# Nanobody designs against a Friedmanniomyces DUF7907 protein

The target is a DUF7907 domain-containing protein from Friedmanniomyces.

Target sequence: MKSIATLCLTLLAFAIGSHAQDYNQSASFYLNLLSSDPYLNGTGLVPCHTGAAIENLCSAAILNQTQALYGPFQFNTSTEAATANTPNSTAGQMGVLTYLLRGSNFNESEALRMDFGYTSNMANPFFMPGNEELMVAFDSNDQLNLPVYTDTGYAPLYRWYLCNNSYYYKYRSIAWVIGSGAPDDASCCPVGIYRTWV

Starting nanobody (the binder), numbered sequentially along the chain: QVQLVESGGGLVQAGGSLRLSCTASGRTSGILAMAWFRQAPGKEREFLATVSWSGGSTYYMDSVKGRFTISRDKGKNTVYLQMDSLKPEDTAVYYCTAQVLTRTLTEYWGQGTQVTVSS

Predicted starting complex, target first:
Amino acid sequence: MKSIATLCLTLLAFAIGSHAQDYNQSASFYLNLLSSDPYLNGTGLVPCHTGAAIENLCSAAILNQTQALYGPFQFNTSTEAATANTPNSTAGQMGVLTYLLRGSNFNESEALRMDFGYTSNMANPFFMPGNEELMVAFDSNDQLNLPVYTDTGYAPLYRWYLCNNSYYYKYRSIAWVIGSGAPDDASCCPVGIYRTWV
Amino acid sequence: QVQLVESGGGLVQAGGSLRLSCTASGRTSGILAMAWFRQAPGKEREFLATVSWSGGSTYYMDSVKGRFTISRDKGKNTVYLQMDSLKPEDTAVYYCTAQVLTRTLTEYWGQGTQVTVSS
């Protein structure tokens, strides 16, 4: 009897411990815009369809959608990501931003990635299954940033813009502007992105 | 993992011109942008100009706009800074930088090249 009870507890603890050892997943949160435009400020960001299992990050206000319908995001951190963040970094701990895509036959955790190499200085953050996840961070004000590694450690970069996207659907979606200059797309306006806990 | 080497600095008379070059070597896949900074003695480092790598879009600070031209040669992994109508105030060490993205963003810096503009 003691051996059976010990084995059951060991198996339960091992299963729980196994999932925790790969990464630490945050509580769920929404993403919201920080904007000088009062119609956008405080409004939500949601994944928006642009292809098969590919979603951009879009203004919910423009889409007339609520964040509750598309579920919240999570932030996954690992021991390696925590070690890569220097102590006292103002960028925060590095990790991977995810959400759960619900399909008719499957559920898929999708991670934020960056699509670049266009003919402009614009890069598109998007969600897709697979490898090559983008490492991002939330600062002490819960603002999303892309940390840059320099000789003196990590520092946060805030180069998020909300831009018109009219390929498949008429969205306004988040872009990242490469370098220090203004976006090549005149439709873009600068925004902050912050998380709010569920 | 990326090394940047500047060249083309030197002594030049006011009103003259210089062309700086910076070549990136090593793991250069994932270069997003290259840029030029300068630092005059006793002053903070100053951003001057940047070029996006894939698109070739350029951006200049007002202090150099119209006098300096940034360009790049993707085949040689090289960025250039053509400096015209040089002033004594342009005297500084000029640094090349590159932003490279893999899973993380890393900013690499060259060791710098001295530019001295005499009156």
């Amino acid at each position: 009897m003691k051996s059976i009870a010990t084995l059951c507890l060991t198996l339960l603890a091992f299963a729980i411990g196994s999932h925790a050892q790969d990464y630490n997943q945050s509580a769920s949160f929404y993403l919201n815009l920080l904007s000088s435009d009062p119609y956008l400020n405080g409004t939500g960001l949601v994944p928006c369809h642009t292809g098969a299992a590919i979603e951009n990050l879009c203004s919910a206000a423009i889409l007339n959608q609520t964040q509750a319908l598309y579920g919240p995001f999570q932030f996954n951190t690992s021991t390696e990501a925590a070690t890569a963040n220097t102590p006292n970094s103002t960028a925060g701990q590095m990790g991977v931003l995810t959400y759960l895509l619900r399909g008719s036959n499957f559920n898929e955790s999708e991670a934020l990635r960056m699509d670049f190499g266009y003919t402009s200085n614009m890069a598109n953050p998007f969600f897709m299954p697979g490898n090559e996840e983008l490492m991002v961070a939330f600062d002490s004000n819960d603002q999303l940033n892309l940390p840059v590694y320099t000789d003196t450690g990590y520092a946060p970069l805030y180069r998020w813009y909300l831009c018109n996207n009219s390929y498949y659907y008429k969205y306004r979606s988040i872009a990242w502007v490469i370098g220090s200059g203004a976006p090549d797309d005149a439709s873009c306006c600068p925004v902050g992105i912050y998380r709010t806990w569920v | 993992q990326v090394q940047l080497v500047e060249s083309g600095g030197g002594l030049v008379q006011a009103g003259g011109s210089l062309r700086l070059s910076c070549t990136a070597s090593g793991r250069t896949s994932g270069i997003l942008a290259m840029a030029w900074f300068r630092q005059a003695p006793g002053k903070e480092r100053e951003f001057l100009a940047t070029v996006s790598w894939s698109g070739g879009s350029t951006y200049y600070m007002d202090s150099v706009k119209g006098r300096f031209t940034i360009s790049r040669d993707k085949g040689k992994n090289t960025v250039y800074l053509q400096m015209d109508s040089l002033k004594p105030e342009d005297t500084a060490v000029y640094y090349c930088t590159a932003q490279v993205l893999t899973r993380t963003l890393t900013e690499y810096w060259g060791q710098g090249t001295q530019v001295t503009v005499s009156s």

All structures and outcomes here are computed predictions, and none has been tested by experiment.

Design 1. The starting nanobody, as the first working design, receives leucine in place of Tyr59 in CDR2 and threonine in place of Glu107 in CDR3. Tyr59 rests against target Ser180 and Gly181, while Glu107 shares a backbone hydrogen bond with target Tyr149. The pair scores far below the working design and is dropped. No reliable binding arrangement emerges, and the loss cannot be assigned to either edit.

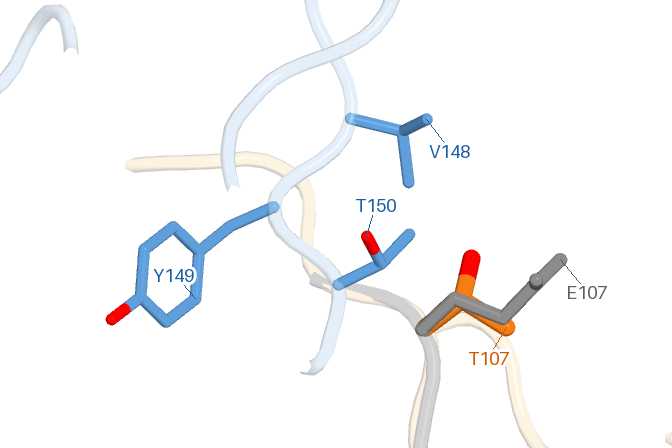
Threonine (orange) in place of binder Glu107 (gray), overlaid on the earlier pose, with target Val148, Tyr149 and Thr150 (blue). Dashes in these pictures mark polar contacts in a single prediction; only those that persist from model to model count as bonds in the text.

Design 2. The edit is threonine in place of Ser52, a CDR2 residue lying against target Asn121. The predicted effect is negative, so serine stays. The binder's placement becomes uncertain, leaving no contacts to show why an added methyl group is costly in this sequence.

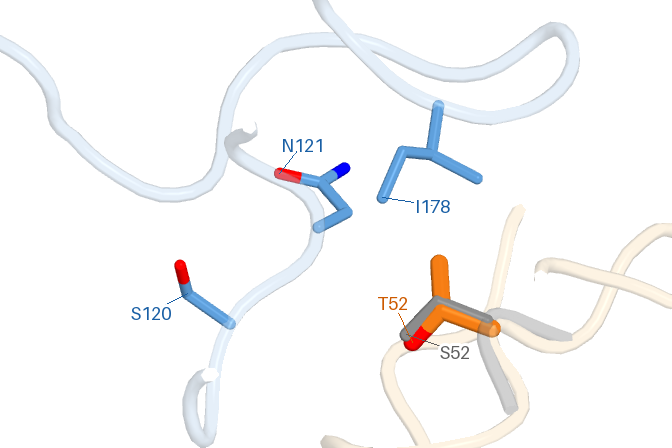
Threonine in place of binder Ser52, overlaid on the earlier pose beside target Ser120, Asn121 and Ile178.

Design 3. The binder takes isoleucine in place of Ala33 in CDR1 and glutamine in place of Ser52. Ala33 only grazes target Ile178 and Gly179, and Ser52 meets target Asn121. This design ranks far lower and is set aside. It has no dependable pose. Both side chains grow, so crowding against the target loops is plausible, though their effects are not separated.

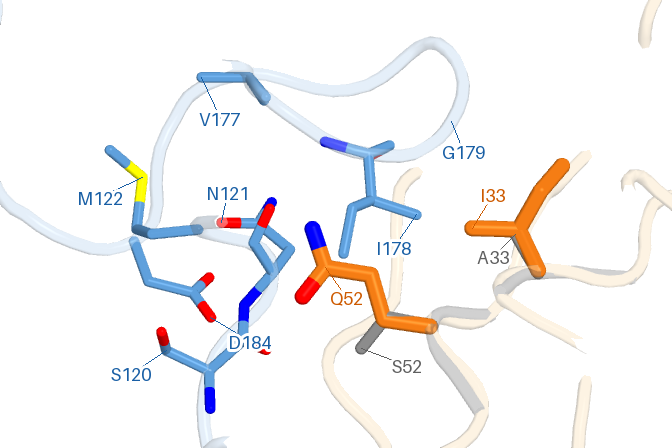
Isoleucine and glutamine in place of binder Ala33 and Ser52, superimposed on the earlier pose near target Asn121, Ile178 and Gly179.

Design 4. Threonine in place of Ser57 in CDR2 comes with glycine in place of Leu105 in CDR3. Ser57 touches target Asn121 and hydrogen bonds to Asp184; Leu105 lies on target Leu146 and Val148 and pairs its backbone with that of Tyr149. The calculation strongly disfavors the combination, and neither edit is kept. The binder is no longer placed with confidence. Glycine removes a hydrophobic side chain and loosens the backbone, which could be costly, but the threonine may also contribute.

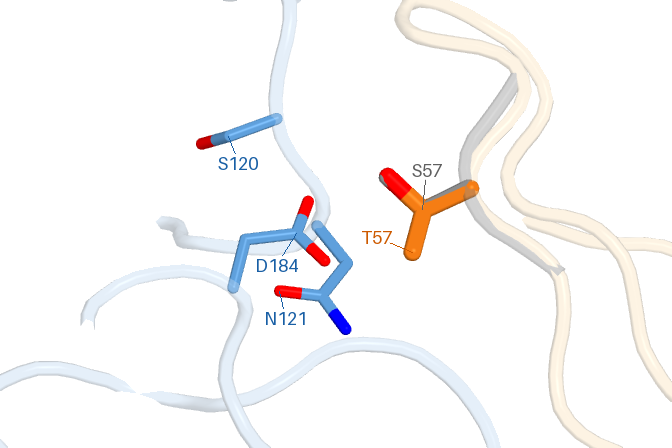
Threonine in place of binder Ser57, overlaid on the earlier pose with target Ser120, Asn121 and Asp184.

Design 5. This design has glycine in place of Thr102, a CDR3 residue with no consistent target contact. It scores far below the working design and is not adopted. The predicted complex is unreliable, and direct contacts do not explain the loss. Extra loop flexibility may be more than the interface, as it stands, can accommodate.

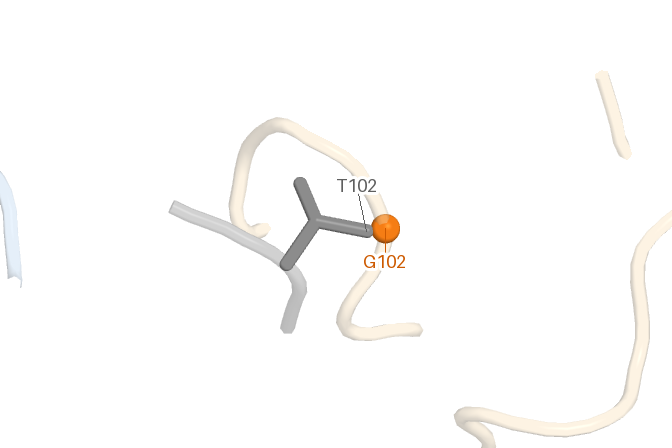
Glycine in place of binder Thr102, superimposed on the earlier pose, with no target residue near enough to draw.

Design 6. The binder gets leucine in place of Glu107, whose backbone hydrogen bonds to that of target Tyr149. The edit is expected to hurt here, and the working design is unchanged. There is no trustworthy pose to inspect. Leucine can form the same backbone bond, so that contact offers no explanation.

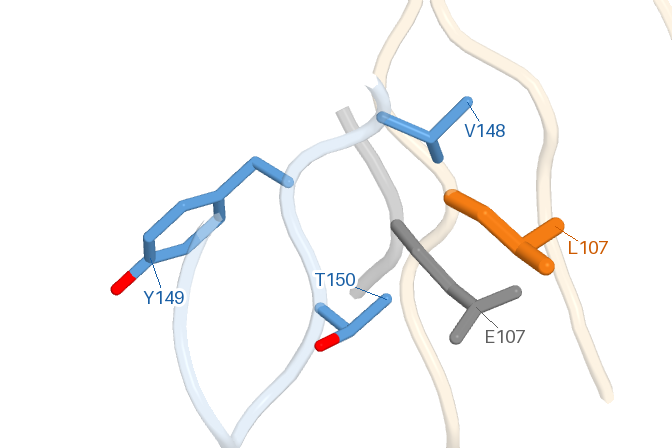
Leucine in place of binder Glu107, beside target Val148, Tyr149 and Thr150.

Design 7. The binder edits are valine in place of Ala33 and proline in place of Gly55 in CDR2. Ala33 brushes target Ile178 and Gly179, while Gly55 skims target Tyr118, Thr119 and Ser120. The predicted effect is strongly negative, and both are discarded. The binding geometry is unresolved. Proline may restrict the CDR2 backbone, valine may crowd the target, or both.

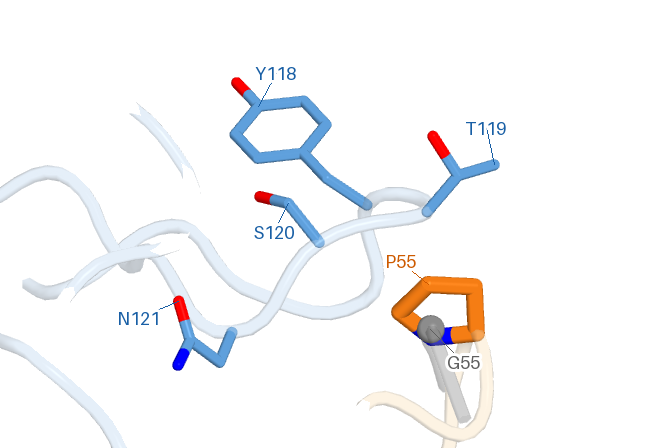
Proline in place of binder Gly55, overlaid on the earlier pose near target Tyr118, Thr119, Ser120 and Asn121.

Design 8. The sole edit is leucine in place of binder Gly55, which lightly contacts the target loop from Tyr118 to Ser120. The design ranks far lower, so glycine remains. No clear pose is found. Together with design 7, this suggests that the position needs glycine's small size or its unusual range of backbone angles.

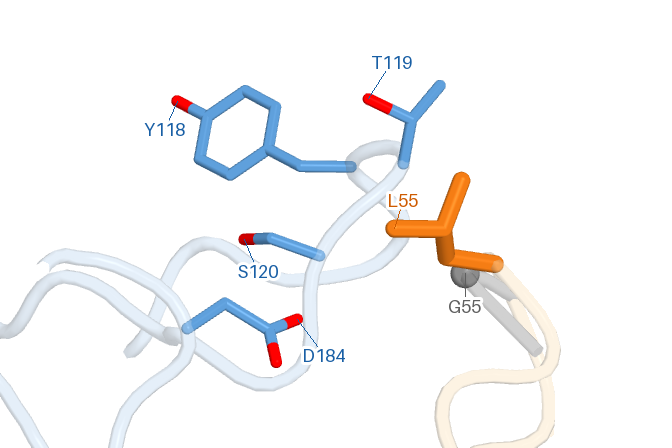
Leucine in place of binder Gly55, superimposed on the earlier pose with target Tyr118, Thr119, Ser120 and Asp184.

Design 9. Arginine goes in place of binder Ser57, which sits against target Asn121 and hydrogen bonds to Asp184. It is strongly disfavored by the calculation and left out. The binder has no settled position on the target. Although arginine can pair with aspartate, it may be too long for a site that serine already reaches.

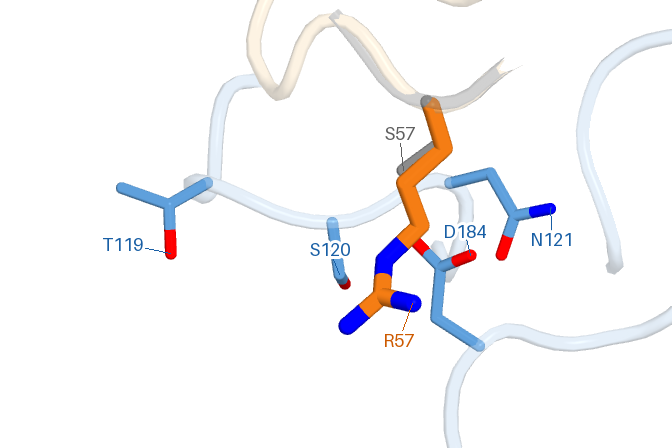
Arginine in place of binder Ser57, overlaid on the earlier pose beside target Thr119, Ser120, Asn121 and Asp184.

Design 10. The edit is glutamate in place of Gln99, a CDR3 residue in marginal contact with target Leu157 and Gly179. This design scores far above the working design and replaces it. Glu99 forms a salt bridge with target Arg159. Elsewhere, binder Tyr59 gains contact with target Ala182, and binder Arg103 loses its hydrogen bond to the backbone of target Glu133. Glutamate adds a negative charge with almost no change in shape, so the new charge pair is the likely source of the gain.

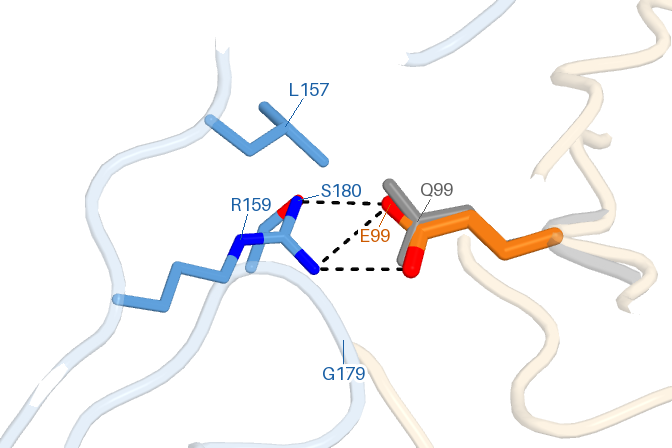
Glutamate in place of binder Gln99, with target Leu157, Arg159, Gly179 and Ser180.

Design 11. The binder receives lysine in place of Ser52 and isoleucine in place of Glu99. In the working design, Ser52 touches target Asn121 and hydrogen bonds to the backbone of Ser120, while Glu99 pairs with target Arg159. The predicted effect is large and negative, so both residues stay as they were. No credible pose remains. Isoleucine cannot make the salt bridge and lysine may not fit serine's space; either could account for the result.

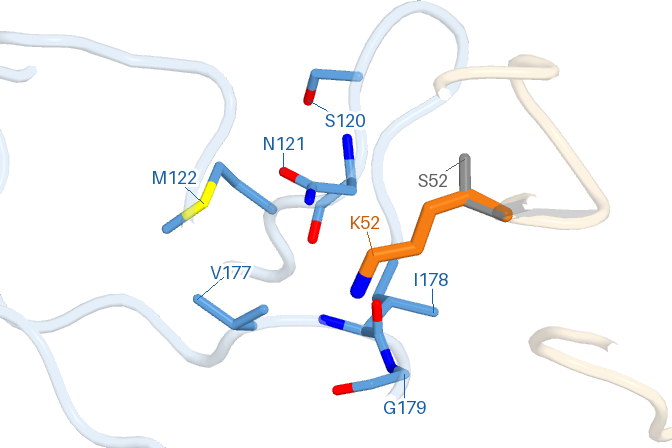
Lysine in place of binder Ser52, superimposed on the earlier pose near target Ser120, Asn121, Met122 and Ile178.

Design 12. Threonine in place of binder Ser52 returns, now with Glu99 present. The serine contacts target Asn121 and bonds to the backbone of Ser120. The design scores about level with the working design, which keeps its serine. Thr52 lies against target Asn121 and Ile178 without the Ser120 hydrogen bond, so added packing may offset a lost polar contact. The same edit is disfavored in design 2, suggesting that the salt bridge makes the interface more tolerant.

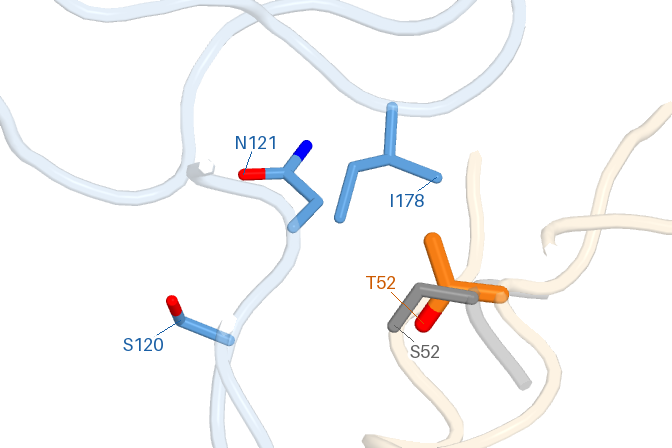
Threonine in place of binder Ser52, with target Ser120, Asn121 and Ile178.

Design 13. Glycine in place of Thr102 and leucine in place of Glu107 are combined in CDR3. Thr102 has no lasting target contact, while Glu107 pairs its backbone with target Tyr149 and now also touches Thr150. The pair is expected to help, and both edits join Glu99 in the working design. Gly102 likewise has no steady partner and Leu107 keeps both contacts, so the contacts do not explain the gain or show which edit supplies it. Each edit ranks lower alone in the starting sequence (designs 5 and 6). Anchoring by Glu99 may account for the reversal, or the two may depend on each other.

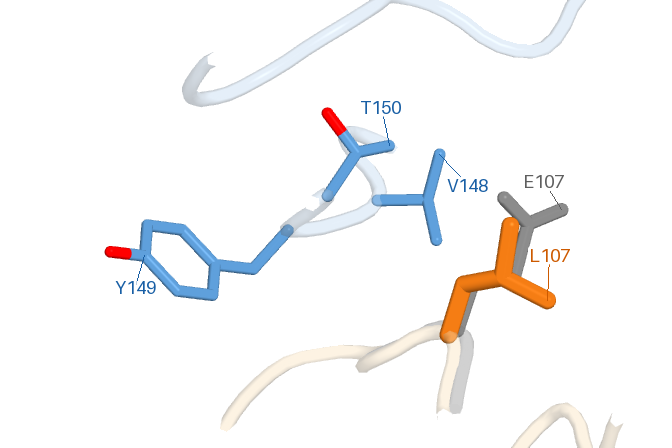
Leucine in place of binder Glu107, near target Val148, Tyr149 and Thr150.

Design 14. This design puts tyrosine in place of Thr106, a CDR3 residue resting on target Tyr149. It ranks lower, and threonine is retained. Tyr106 still meets target Tyr149, and binder Thr104 now touches that residue too. The contacts give no clear cause, though the branched threonine may better support the extended backbone in this stretch.

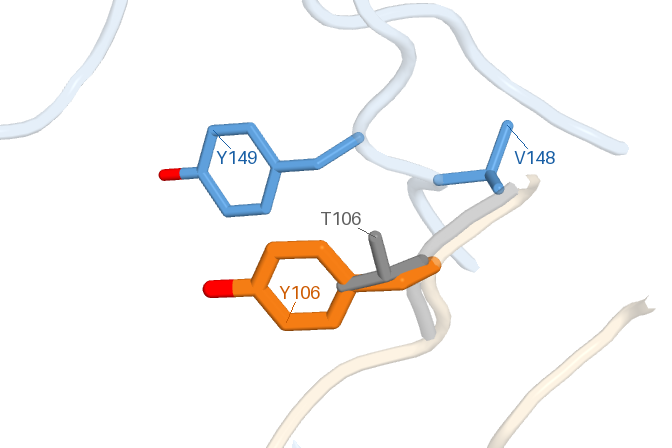
Tyrosine in place of binder Thr106, beside target Val148 and Tyr149.

Design 15. The edit is tyrosine in place of binder Leu105, which nestles against target Leu146 and Val148 and shares a backbone hydrogen bond with Tyr149. The calculation disfavors it, so leucine stays. Tyr105 preserves all these contacts. A rigid ring with a polar tip probably fits this aliphatic patch less well than leucine does.

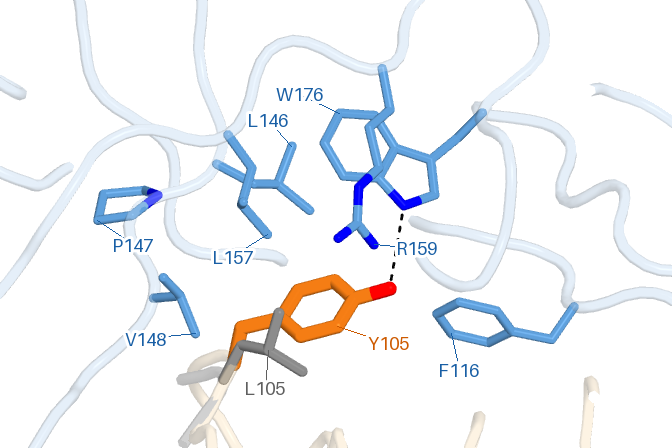
Tyrosine in place of binder Leu105, among target residues including Phe116, Leu146, Val148 and Leu157.

Design 16. The binder takes proline in place of Tyr59, which in the working design lies against target Gly181. The design scores far below the working design and is dropped. Pro59 still touches Gly181. Binder Ser54 gains a hydrogen bond to the backbone of target Ser120, and binder Leu101 reaches target Leu134. Binder Ser57 bonds through its backbone to target Asp184 but leaves Asn121. Proline lacks a backbone amide hydrogen and may distort the strand leaving CDR2, outweighing the added contacts.

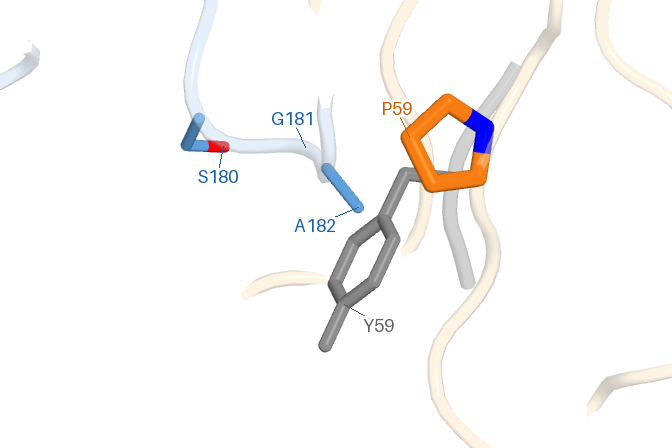
Proline in place of binder Tyr59, with target Ser180, Gly181 and Ala182.

Design 17. The binder edits are histidine in place of Tyr59 and lysine in place of Leu107. Tyr59 contacts target Gly181; Leu107 touches target Thr150 and pairs with the backbone of Tyr149. The predicted effect is negative, and neither is carried forward. His59 meets target Gly181 and Ala182, while Lys107 keeps the backbone bond but loses the Thr150 contact. That lost packing or the smaller, more polar ring at position 59 could be responsible.

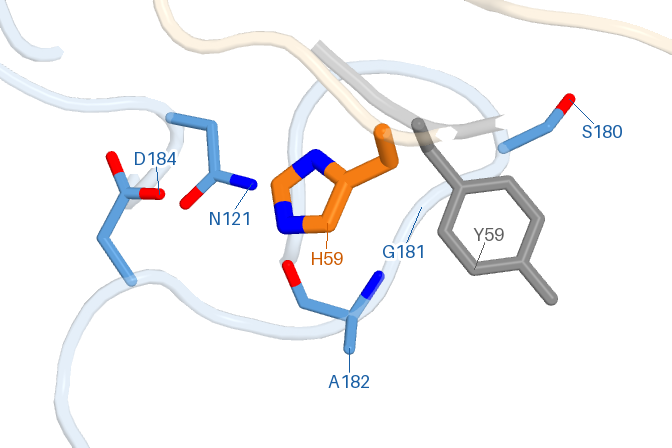
Histidine in place of binder Tyr59, near target Asn121, Ser180, Gly181, Ala182 and Asp184.

Design 18. Threonine goes in place of Ser54, a CDR2 residue touching target Tyr118. The predicted effect is neutral, and the working design keeps serine. Thr54 makes the same contact, so the extra methyl group seems to have room but little to add.

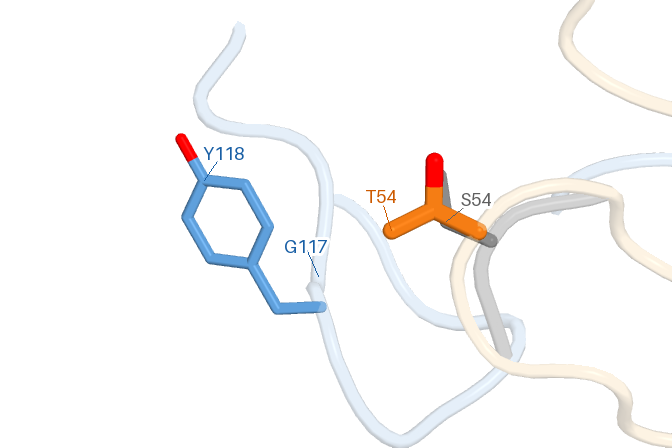
Threonine in place of binder Ser54, beside target Gly117 and Tyr118.

The best design overall is design 13, with glutamate in place of Gln99, glycine in place of Thr102 and leucine in place of Glu107. It ranks far higher than the starting nanobody, and its interface is predicted with moderate confidence.

Final sequence: QVQLVESGGGLVQAGGSLRLSCTASGRTSGILAMAWFRQAPGKEREFLATVSWSGGSTYYMDSVKGRFTISRDKGKNTVYLQMDSLKPEDTAVYYCTAEVLGRTLTLYWGQGTQVTVSS

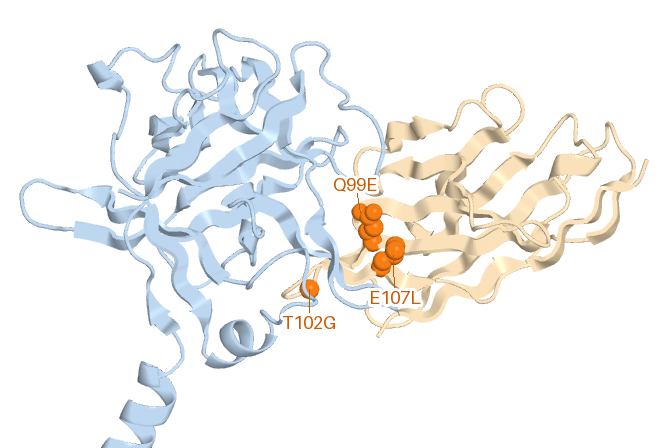
The whole final complex, with the target pale blue, the binder pale orange and the side chains that differ from the start as orange spheres.

Against this target, the predictions most clearly favor a negative charge at binder position 99, where glutamate reaches target Arg159. Further along CDR3, the backbones of binder residues 105 and 107 hydrogen bond to that of target Tyr149. Leucine is preferred at 105, against target Leu146 and Val148, and threonine at 106; tyrosine is disfavored at both. Binder Leu107, beside target Thr150, is favored together with Gly102 when Glu99 is present, but neither helps alone in the starting sequence. Binder Leu32 and Leu101 cover target Phe116, Thr104 meets target Met94 and Met135, and Phe47 and Thr50 lie against target Ser180, although no edit tests these positions.

In CDR2, the predictions favor small residues facing the target loop from Tyr118 to Asn121: serine at 52 and 54, glycine at 55, and serine at 57, which also bonds to target Asp184. Threonine is tolerated at 52 or 54 in designs carrying Glu99. Tyrosine remains the preferred residue at binder position 59, over target Gly181. The calculation argues against leucine at 55, arginine at 57 and proline at 59. It also disfavors larger residues at 33, long ones at 52, proline at 55 and glycine at 105, though that evidence comes only from paired edits.